# Fitting a helical minibinder to a mixed hydrophobic and acidic surface

How can one small protein cover an oily surface and satisfy a cluster of charges right beside it? This site posed that problem: a helix bearing exposed aromatic and aliphatic side chains lay next to loops and a strand rich in carboxylates. Hydrophobic groups gain from being buried, whereas charges lose favorable interactions with water and need partners in return.

The target was a polymerase beta nucleotidyltransferase domain-containing protein from unclassified Chloroflexota.

Target sequence: MTADRDWLRRFCYNLCMELSEEQRQKLRELGEKFDLELVLLYGSRIKGTSHEGSDVDIAVFTKKPIDFRTFLSLYSALSEVLAPLEGELDLVDLRGKDPLFLYQIFANSWLLYGDPTAYNEFRAFAFRNYFDSRDIFRLEKILVHRYQEYLNKTYAR

The starting point was a 68-residue minibinder: QFSEKTRRLERIVRAVIEKIDDPEIRDFFRKLLRRVEHVRNPRKFLRKLLKLLYEKFPEEVEKEIRNQ

Structure prediction before any mutation:
């Protein structure tokens, strides 16, 4: 447990250090331009399960709701900043996501942009919200899983 | 190059994109879809693209899943 956690922290730190200072500055400028509260890395690259060509899974939390055009503009901007990581960008806006999804992201993520105090507060909120609504989320998880299985059996490998 | 399941998924994604009314959004997804020829896992990429489209255009995605 402790060794695995230390390895994950070192791996996460190294991923953050792979960005050039110019790209880190571009990420900060992007966060200010789009009024972002948080930019998080999550998914396989955090869990140590990534493969060659693994997606770059990015979650953002905006200070105010953004429309879909703005979301796509953000997608384009982040793709340019993160291009050196050589994975396809998978971008999610955390606003409006269900509590199970938020719990999963905050359980295994680390902060690329934003105030660490705000990050810890949102993470605590995501955990509390999930546990307060666990019976409802358990049903939602079952339904989402069944829908994802339907799609996987029909259209994807 | 593409399996029949992958081609079907591409047809679904393309059909949804082409029905987007906003030309700037439609052109964005057209450009993104063209990346499918260059990614290592086209089926996974198409599934993620469909998921993104589903968040905004759920009725059209469901319709095209049934039609294709």
């Amino acid at each position: 447990m402790t060794a695995d956690r230390d390895w994950l922290r070192r791996f996460c730190y190294n991923l953050c250090m792979e960005l050039s200072e110019e790209q880190r500055q571009k990420l900060r400028e992007l966060g200010e331009k789009f009024d972002l509260e948080l930019v998080l890395l999550y998914g396989s690259r955090i869990k140590g399960t990534s493969h060659e060509g693994s997606d770059v899974d990015i979650a953002v939390f905006t200070k105010k709701p953004i429309d879909f055009r703005t979301f796509l503009s953000l997608y384009s901007a982040l793709s340019e900043v993160l291009a050196p990581l050589e994975g396809e960008l998978d971008l999610v806006d955390l606003r409006g996501k269900d509590p199970l999804f938020l719990y999963q992201i905050f359980a295994n993520s680390w902060l690329l942009y934003g105030d660490p105090t705000a990050y810890n507060e949102f993470r605590a909120f995501a955990f509390r919200n999930y546990f307060d609504s666990r019976d409802i989320f358990r049903l939602e998880k079952i339904l989402v899983h069944r829908y994802q299985e339907y799609l996987n059996k029909t259209y994807a490998r | 190059q593409f399996s029949e399941k992958t081609r079907r998924l591409e047809r679904i994604v393309r059909a949804v994109i082409e029905k987007i009314d906003d030309p700037e959004i439609r052109d964005f997804f057209r450009k993104l879809l063209r990346r499918v020829e260059h990614v290592r896992n086209p089926r996974k990429f198409l599934r993620k693209l469909l998921k993104l489209l589903y968040e905004k255009f759920p009725e059209e995605v469901e319709k095209e899943i049934r039609n294709q």

All structures, and every gain or loss in binding, came from computation and were not checked by experiment. Each variant was made from the best design so far, the parent, and compared with it. Replacements always refer to the binder.

## The binder's outer helices and connecting loop

We began with L9->W + R43->M + E55->Y, which underperformed the starting design in silico. It put a bulky ring in helix 1 and removed charges from helix 3. Neither parent nor variant settled into a reliable position on the target, so there were no contacts to explain the decline.

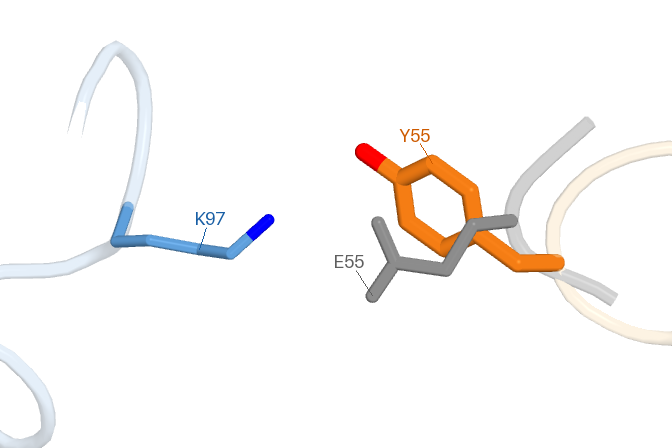
The binder's E55->Y near target K97, with the old side chain in gray, the new one in orange and target residues in blue. Dashes in these pictures mark polar contacts in a single prediction; only those that persist from model to model count as bonds in the text.

For I12->V + F45->R, the predicted effect was essentially neutral. Trimming a side chain in helix 1 and exchanging a ring for a positive charge in helix 3 left the binding mode just as uncertain. The starting design remained the parent.

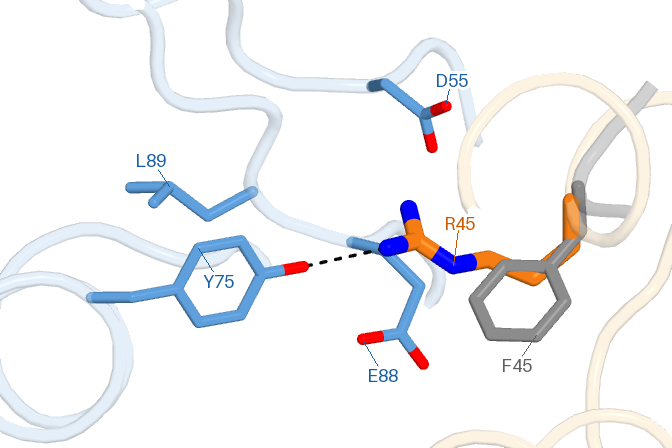
The binder's F45->R with target D55, Y75, E88 and L89.

R40->H + K56->F was expected to reduce affinity. Both replacements traded a long, basic side chain for a ring, one in the loop before helix 3 and one in that helix. With no dependable placement before or after, the cause stayed unknown.

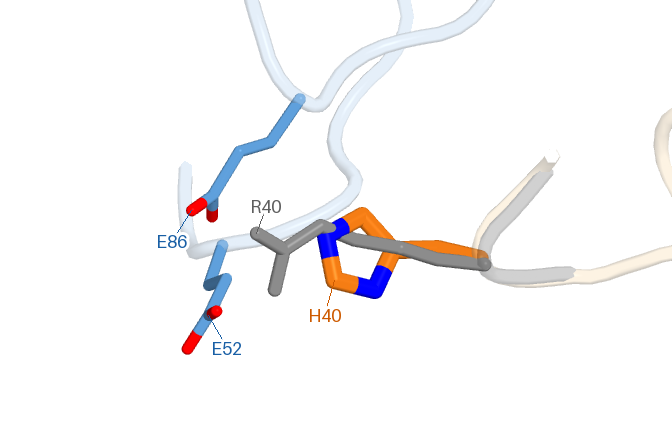
The binder's R40->H near target E52 and E86, with the parent laid onto the variant's pose.

Next came R47->D + Y54->F + E55->M, and its predicted effect was negative. Within helix 3, it reversed a charge, removed a hydroxyl and made an acidic position hydrophobic. Again no trustworthy interface emerged to account for the result, and we kept the starting design.

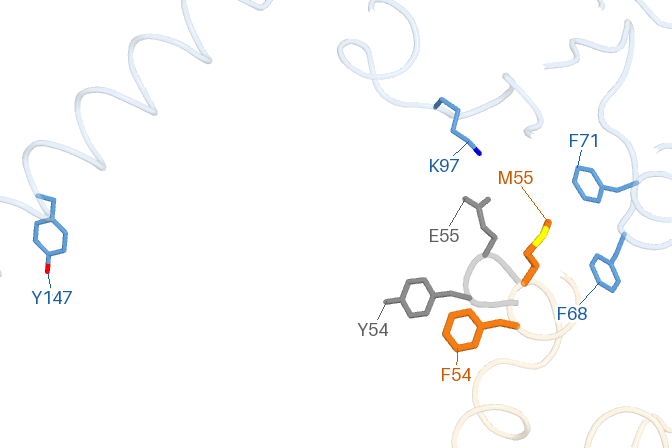
The binder's E55->M and Y54->F with target F68, F71, K97 and Y147.

## Helix 2 and the target's helical face

L9->G + E24->F outperformed the parent in silico by a wide margin. Now there was an interface to read. The binder's new F24, early in helix 2, rested against target R69, while G9 in helix 1 had no consistent contact. An aromatic ring can lie along an arginine's aliphatic stem or flat guanidinium group, which may have helped seat the helix. Glycine could also have acted indirectly through the fold, so the credit belonged to the pair. This variant became the parent.

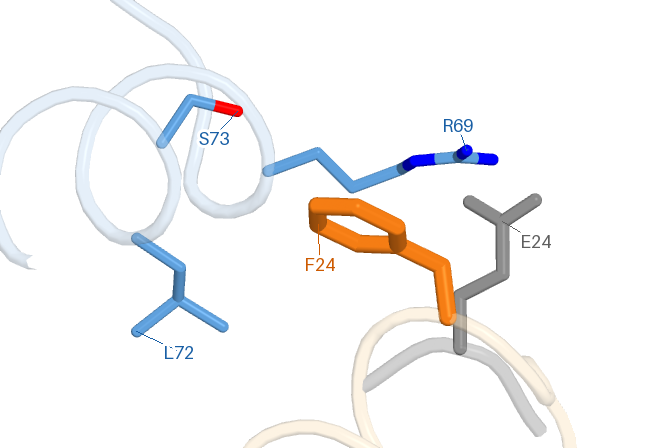
The binder's E24->F with target R69, L72 and S73.

The predicted effect of F28->L + K48->R was strongly negative. In the parent, F28 of helix 2 covered target L72 and Y75, and K48 of helix 3 formed salt bridges with target D55 and D90. The variant had no reliable placement. Leucine offers less surface than phenylalanine, and arginine presents its charge in a different shape, so either seemingly conservative replacement might have spoiled the fit.

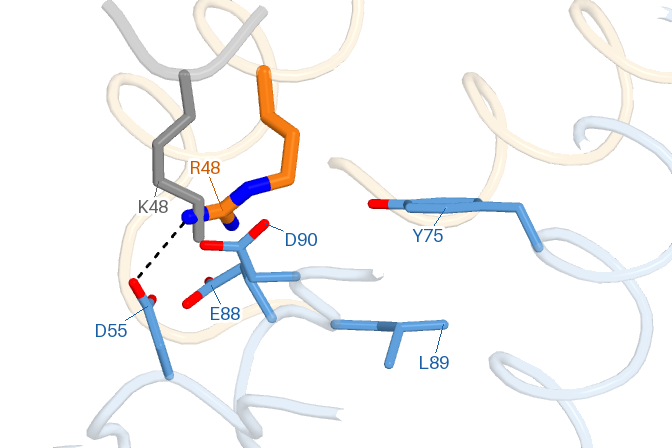
The binder's K48->R with target D55, Y75, E88, L89 and D90.

F24->H + F45->K was expected to reduce affinity sharply. The binder's F24 had leaned on target R69, and its F45, in helix 3, on target E88. With polar side chains in both places, the binding mode became uncertain. Lysine near a glutamate might look attractive, but the ring may have been supplying packing that a charge could not replace.

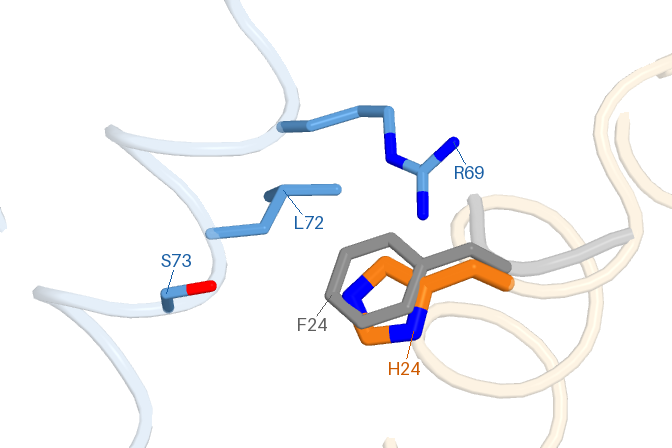
The binder's F24->H with target R69, L72 and S73, with the variant laid onto the parent's pose.

## The acidic patch and the edges of the interface

R40->Y + K56->V underperformed heavily in silico. The binder's loop residue R40 had hydrogen-bonded to the backbone of target E52, and its K56 had lain against target F68. The variant lost its defined position. Tyrosine lacks arginine's reach and array of hydrogen-bond donors, while valine is short and less suited to a helix; either could have contributed.

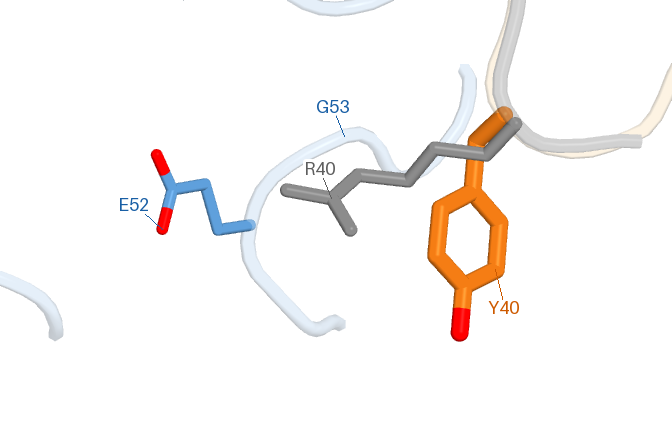
The binder's R40->Y with target E52 and G53, with the variant laid onto the parent's pose.

With K48->M + K56->A, the predicted effect was again strongly negative, and no credible complex remained. Methionine kept roughly the shape of the binder's K48 but could not form its salt bridges to target D55 and D90. Alanine removed most of the chain that had met target F68. Leaving the aspartates without their partner was a plausible cost, though it was not tested alone.

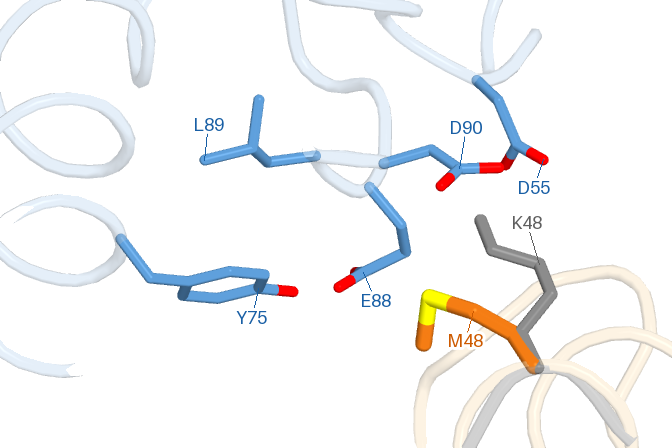
The binder's K48->M with target D55, Y75, E88, L89 and D90, with the variant laid onto the parent's pose.

A large drop in affinity was expected for F24->D + K48->N. The binder gave up both its ring against target R69 and its positive charge at target D55 and D90, and could no longer be placed with confidence. Aspartate might in principle have paired with R69, but any such benefit did not rescue this combination. Asparagine was probably too short, as well as uncharged, to stand in for lysine.

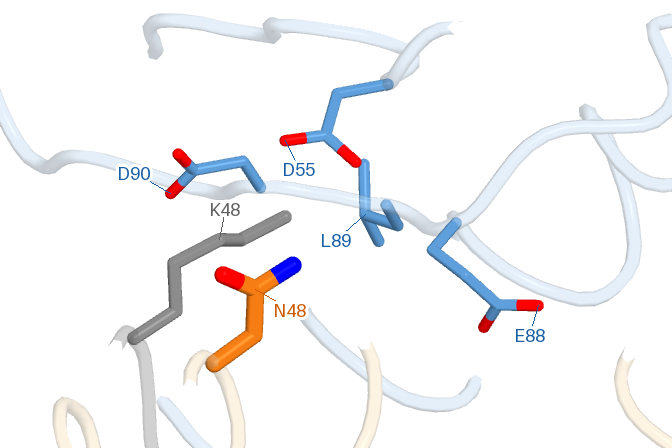
The binder's K48->N with target D55, E88, L89 and D90.

F29->Y + V39->K fell far below the parent in silico. F29 in the binder's helix 2 had nestled against target F68 and L72, and V39 in its loop against target E88. The variant's placement was unresolved. A hydroxyl is costly to bury among hydrophobic groups, and a long lysine may not have fitted where compact valine did, but the two effects could not be separated.

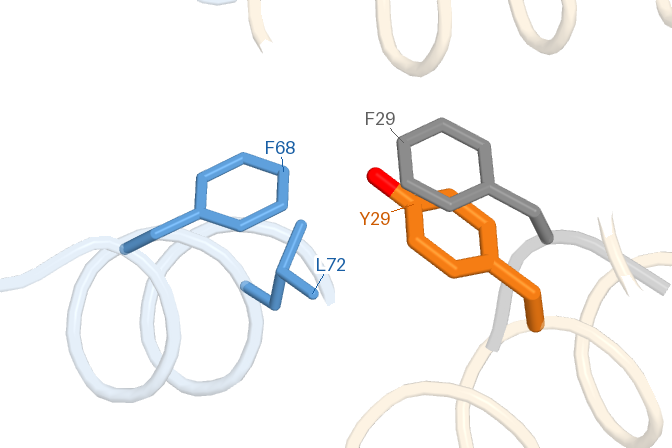
The binder's F29->Y with target F68 and L72.

For D22->Y + K56->R, the predicted effect was large and negative. The binder's D22, in the loop before helix 2, had formed a salt bridge with target R69, which tyrosine could not reproduce. Arginine also put a bulkier tip on the chain that had touched target F68. No firm binding mode survived, possibly because R69 had lost its countercharge. The parent was still the design carrying G9 and F24.

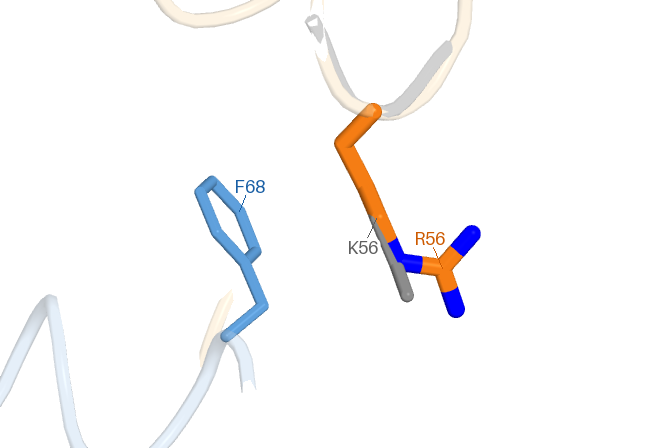
The binder's K56->R beside target F68, with the variant laid onto the parent's pose.

## Helix 3 and the neighborhood of target D90

K51->R + F57->Y was expected to enhance affinity. The binder's K51, in helix 3, had no lasting contact, whereas R51 formed a salt bridge with target D90. Arginine's longer reach and its ability to donate paired hydrogen bonds probably suited that carboxylate. In the following loop, F57 had only grazed target F68, and Y57 made no stable contact. The new bridge was the likelier explanation, though not an isolated one, and both replacements were carried forward.

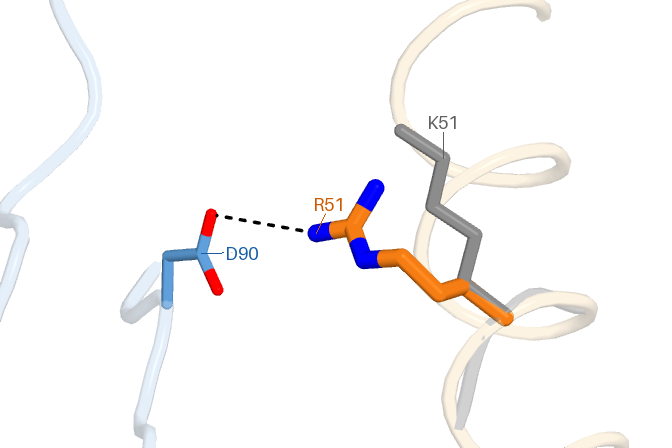
The binder's K51->R with target D90, with the parent laid onto the variant's pose.

I25->A + R51->E greatly underperformed this new parent in silico. I25, in the binder's helix 2, had been tucked among target F68, R69 and L72, a space alanine could hardly fill. Glutamate at binder position 51 replaced the bridge to target D90 with a likely repulsion. The prediction lost any clear binding mode, and either change could have been responsible.

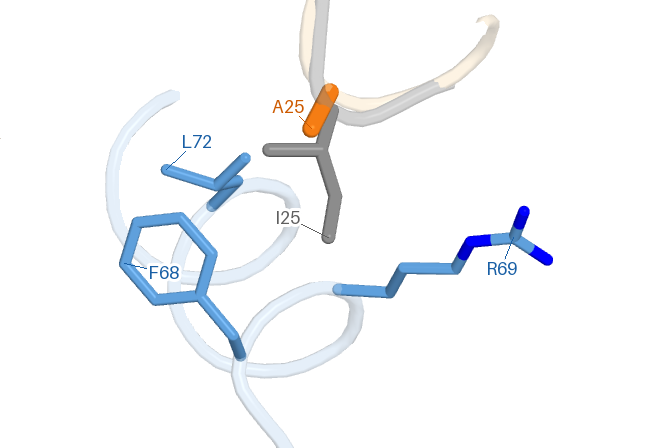
The binder's I25->A with target F68, R69 and L72.

## Around the target's aromatic residues

The predicted effect of E18->R + L32->M + K56->E was positive. Position 18, in the binder's helix 1, made no regular contact before or after. In helix 2, M32 lay against target Y75 as leucine had, and in helix 3, E56 met target F68 as lysine had. These unchanged partners did not explain the gain. Flexible methionine may have fitted the ring better, and the contact with F68 evidently did not require a positive charge. This variant became the parent.

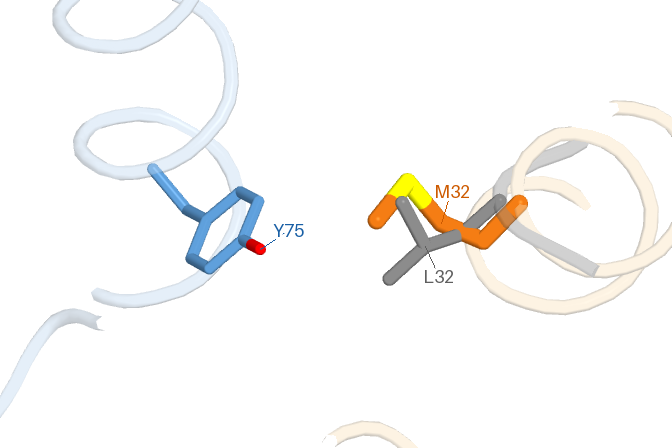
The binder's L32->M with target Y75.

F24->M + V39->R underperformed in silico. The binder's M24 still touched target R69 and also reached L72, while its R39 lay against target E88 without forming a salt bridge. Elsewhere, binder Y57 gained contact with target F68, but M32 left target Y75 and R40 lost its hydrogen bond to the backbone of target E52. The binder seemed to have shifted, trading useful contacts for less valuable ones.

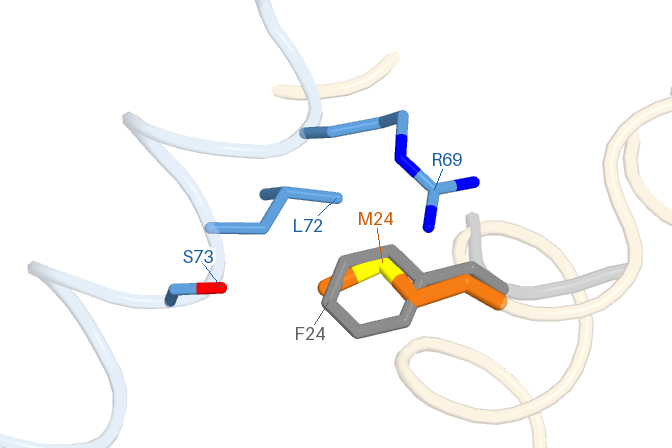
The binder's F24->M with target R69, L72 and S73.

F24->I + L52->K was expected to reduce affinity substantially. The binder's I24 kept contact with target R69. In helix 3, K52 still lay against target F71, as leucine had, and added a hydrogen bond to the backbone of target L91. Meanwhile, the salt bridge to target D90 passed from binder R51 back to K48. Burying a charge beside F71 may have cost more than the hydrogen bond returned, though losing the ring at position 24 could also have mattered.

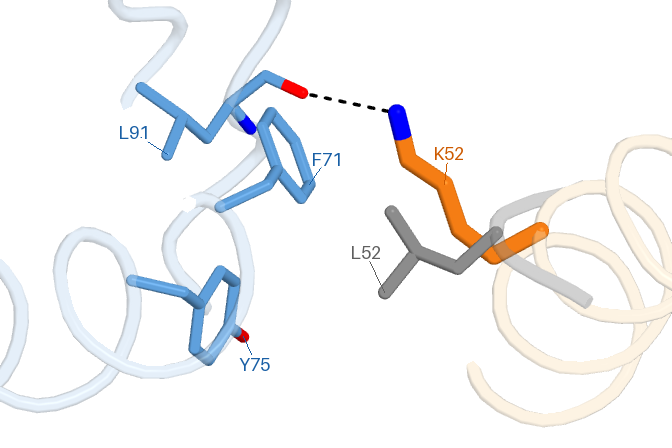
The binder's L52->K with target F71, Y75 and L91.

## What this target wants from a binder

The best design carried L9->G + E18->R + E24->F + L32->M + K51->R + K56->E + F57->Y. It far outperformed the start in silico and had a confidently predicted interface.

Final sequence: QFSEKTRRGERIVRAVIRKIDDPFIRDFFRKMLRRVEHVRNPRKFLRKLLRLLYEEYPEEVEKEIRNQ

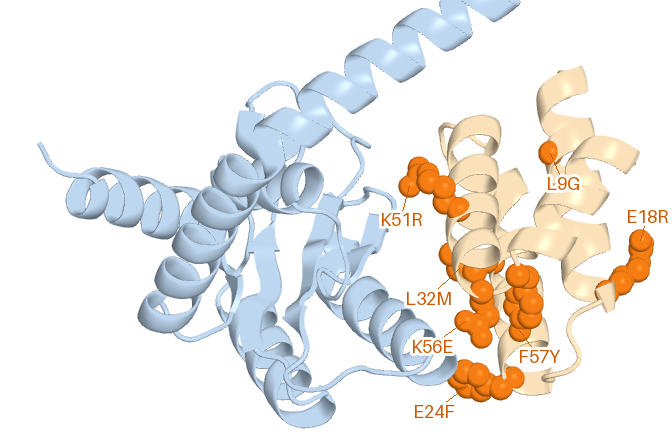
The final complex, with the target in pale blue, the binder in pale orange and the side chains that differ from the start as orange spheres.

Because replacements always came in groups, the preferences at individual positions remained inferences. On the target's helix, the predictions favored broad hydrophobic coverage. The binder's F24, I25, F28, F29 and M32 together covered target F68, R69, L72 and Y75, while its L52 met target F71 and the stem of its E56 could rest on target F68. Target R69 was best served by both the ring of binder F24 and the charge of binder D22.

On the acidic side, the predictions favored long, basic side chains in particular places: binder K44 and K48 at target D55, binder R51 at target D90, and binder R35 at target E88. The binder's R40 and K48 also hydrogen-bonded to the backbone of target E52 and L89, respectively, and its V39 and F45 provided nonpolar packing against target E88.

The predictions argued against shrinking the binder's hydrophobic side chains at 25 and 28, giving up phenylalanine at 24, or adding polarity at 29 and 52. They also disfavored variants that removed D22 or R40, replaced K48 even with arginine, or put an acid at 51. Proximity to a target carboxylate was not reason enough to add a positive charge: at binder positions 39 and 45, the favored designs kept nonpolar side chains.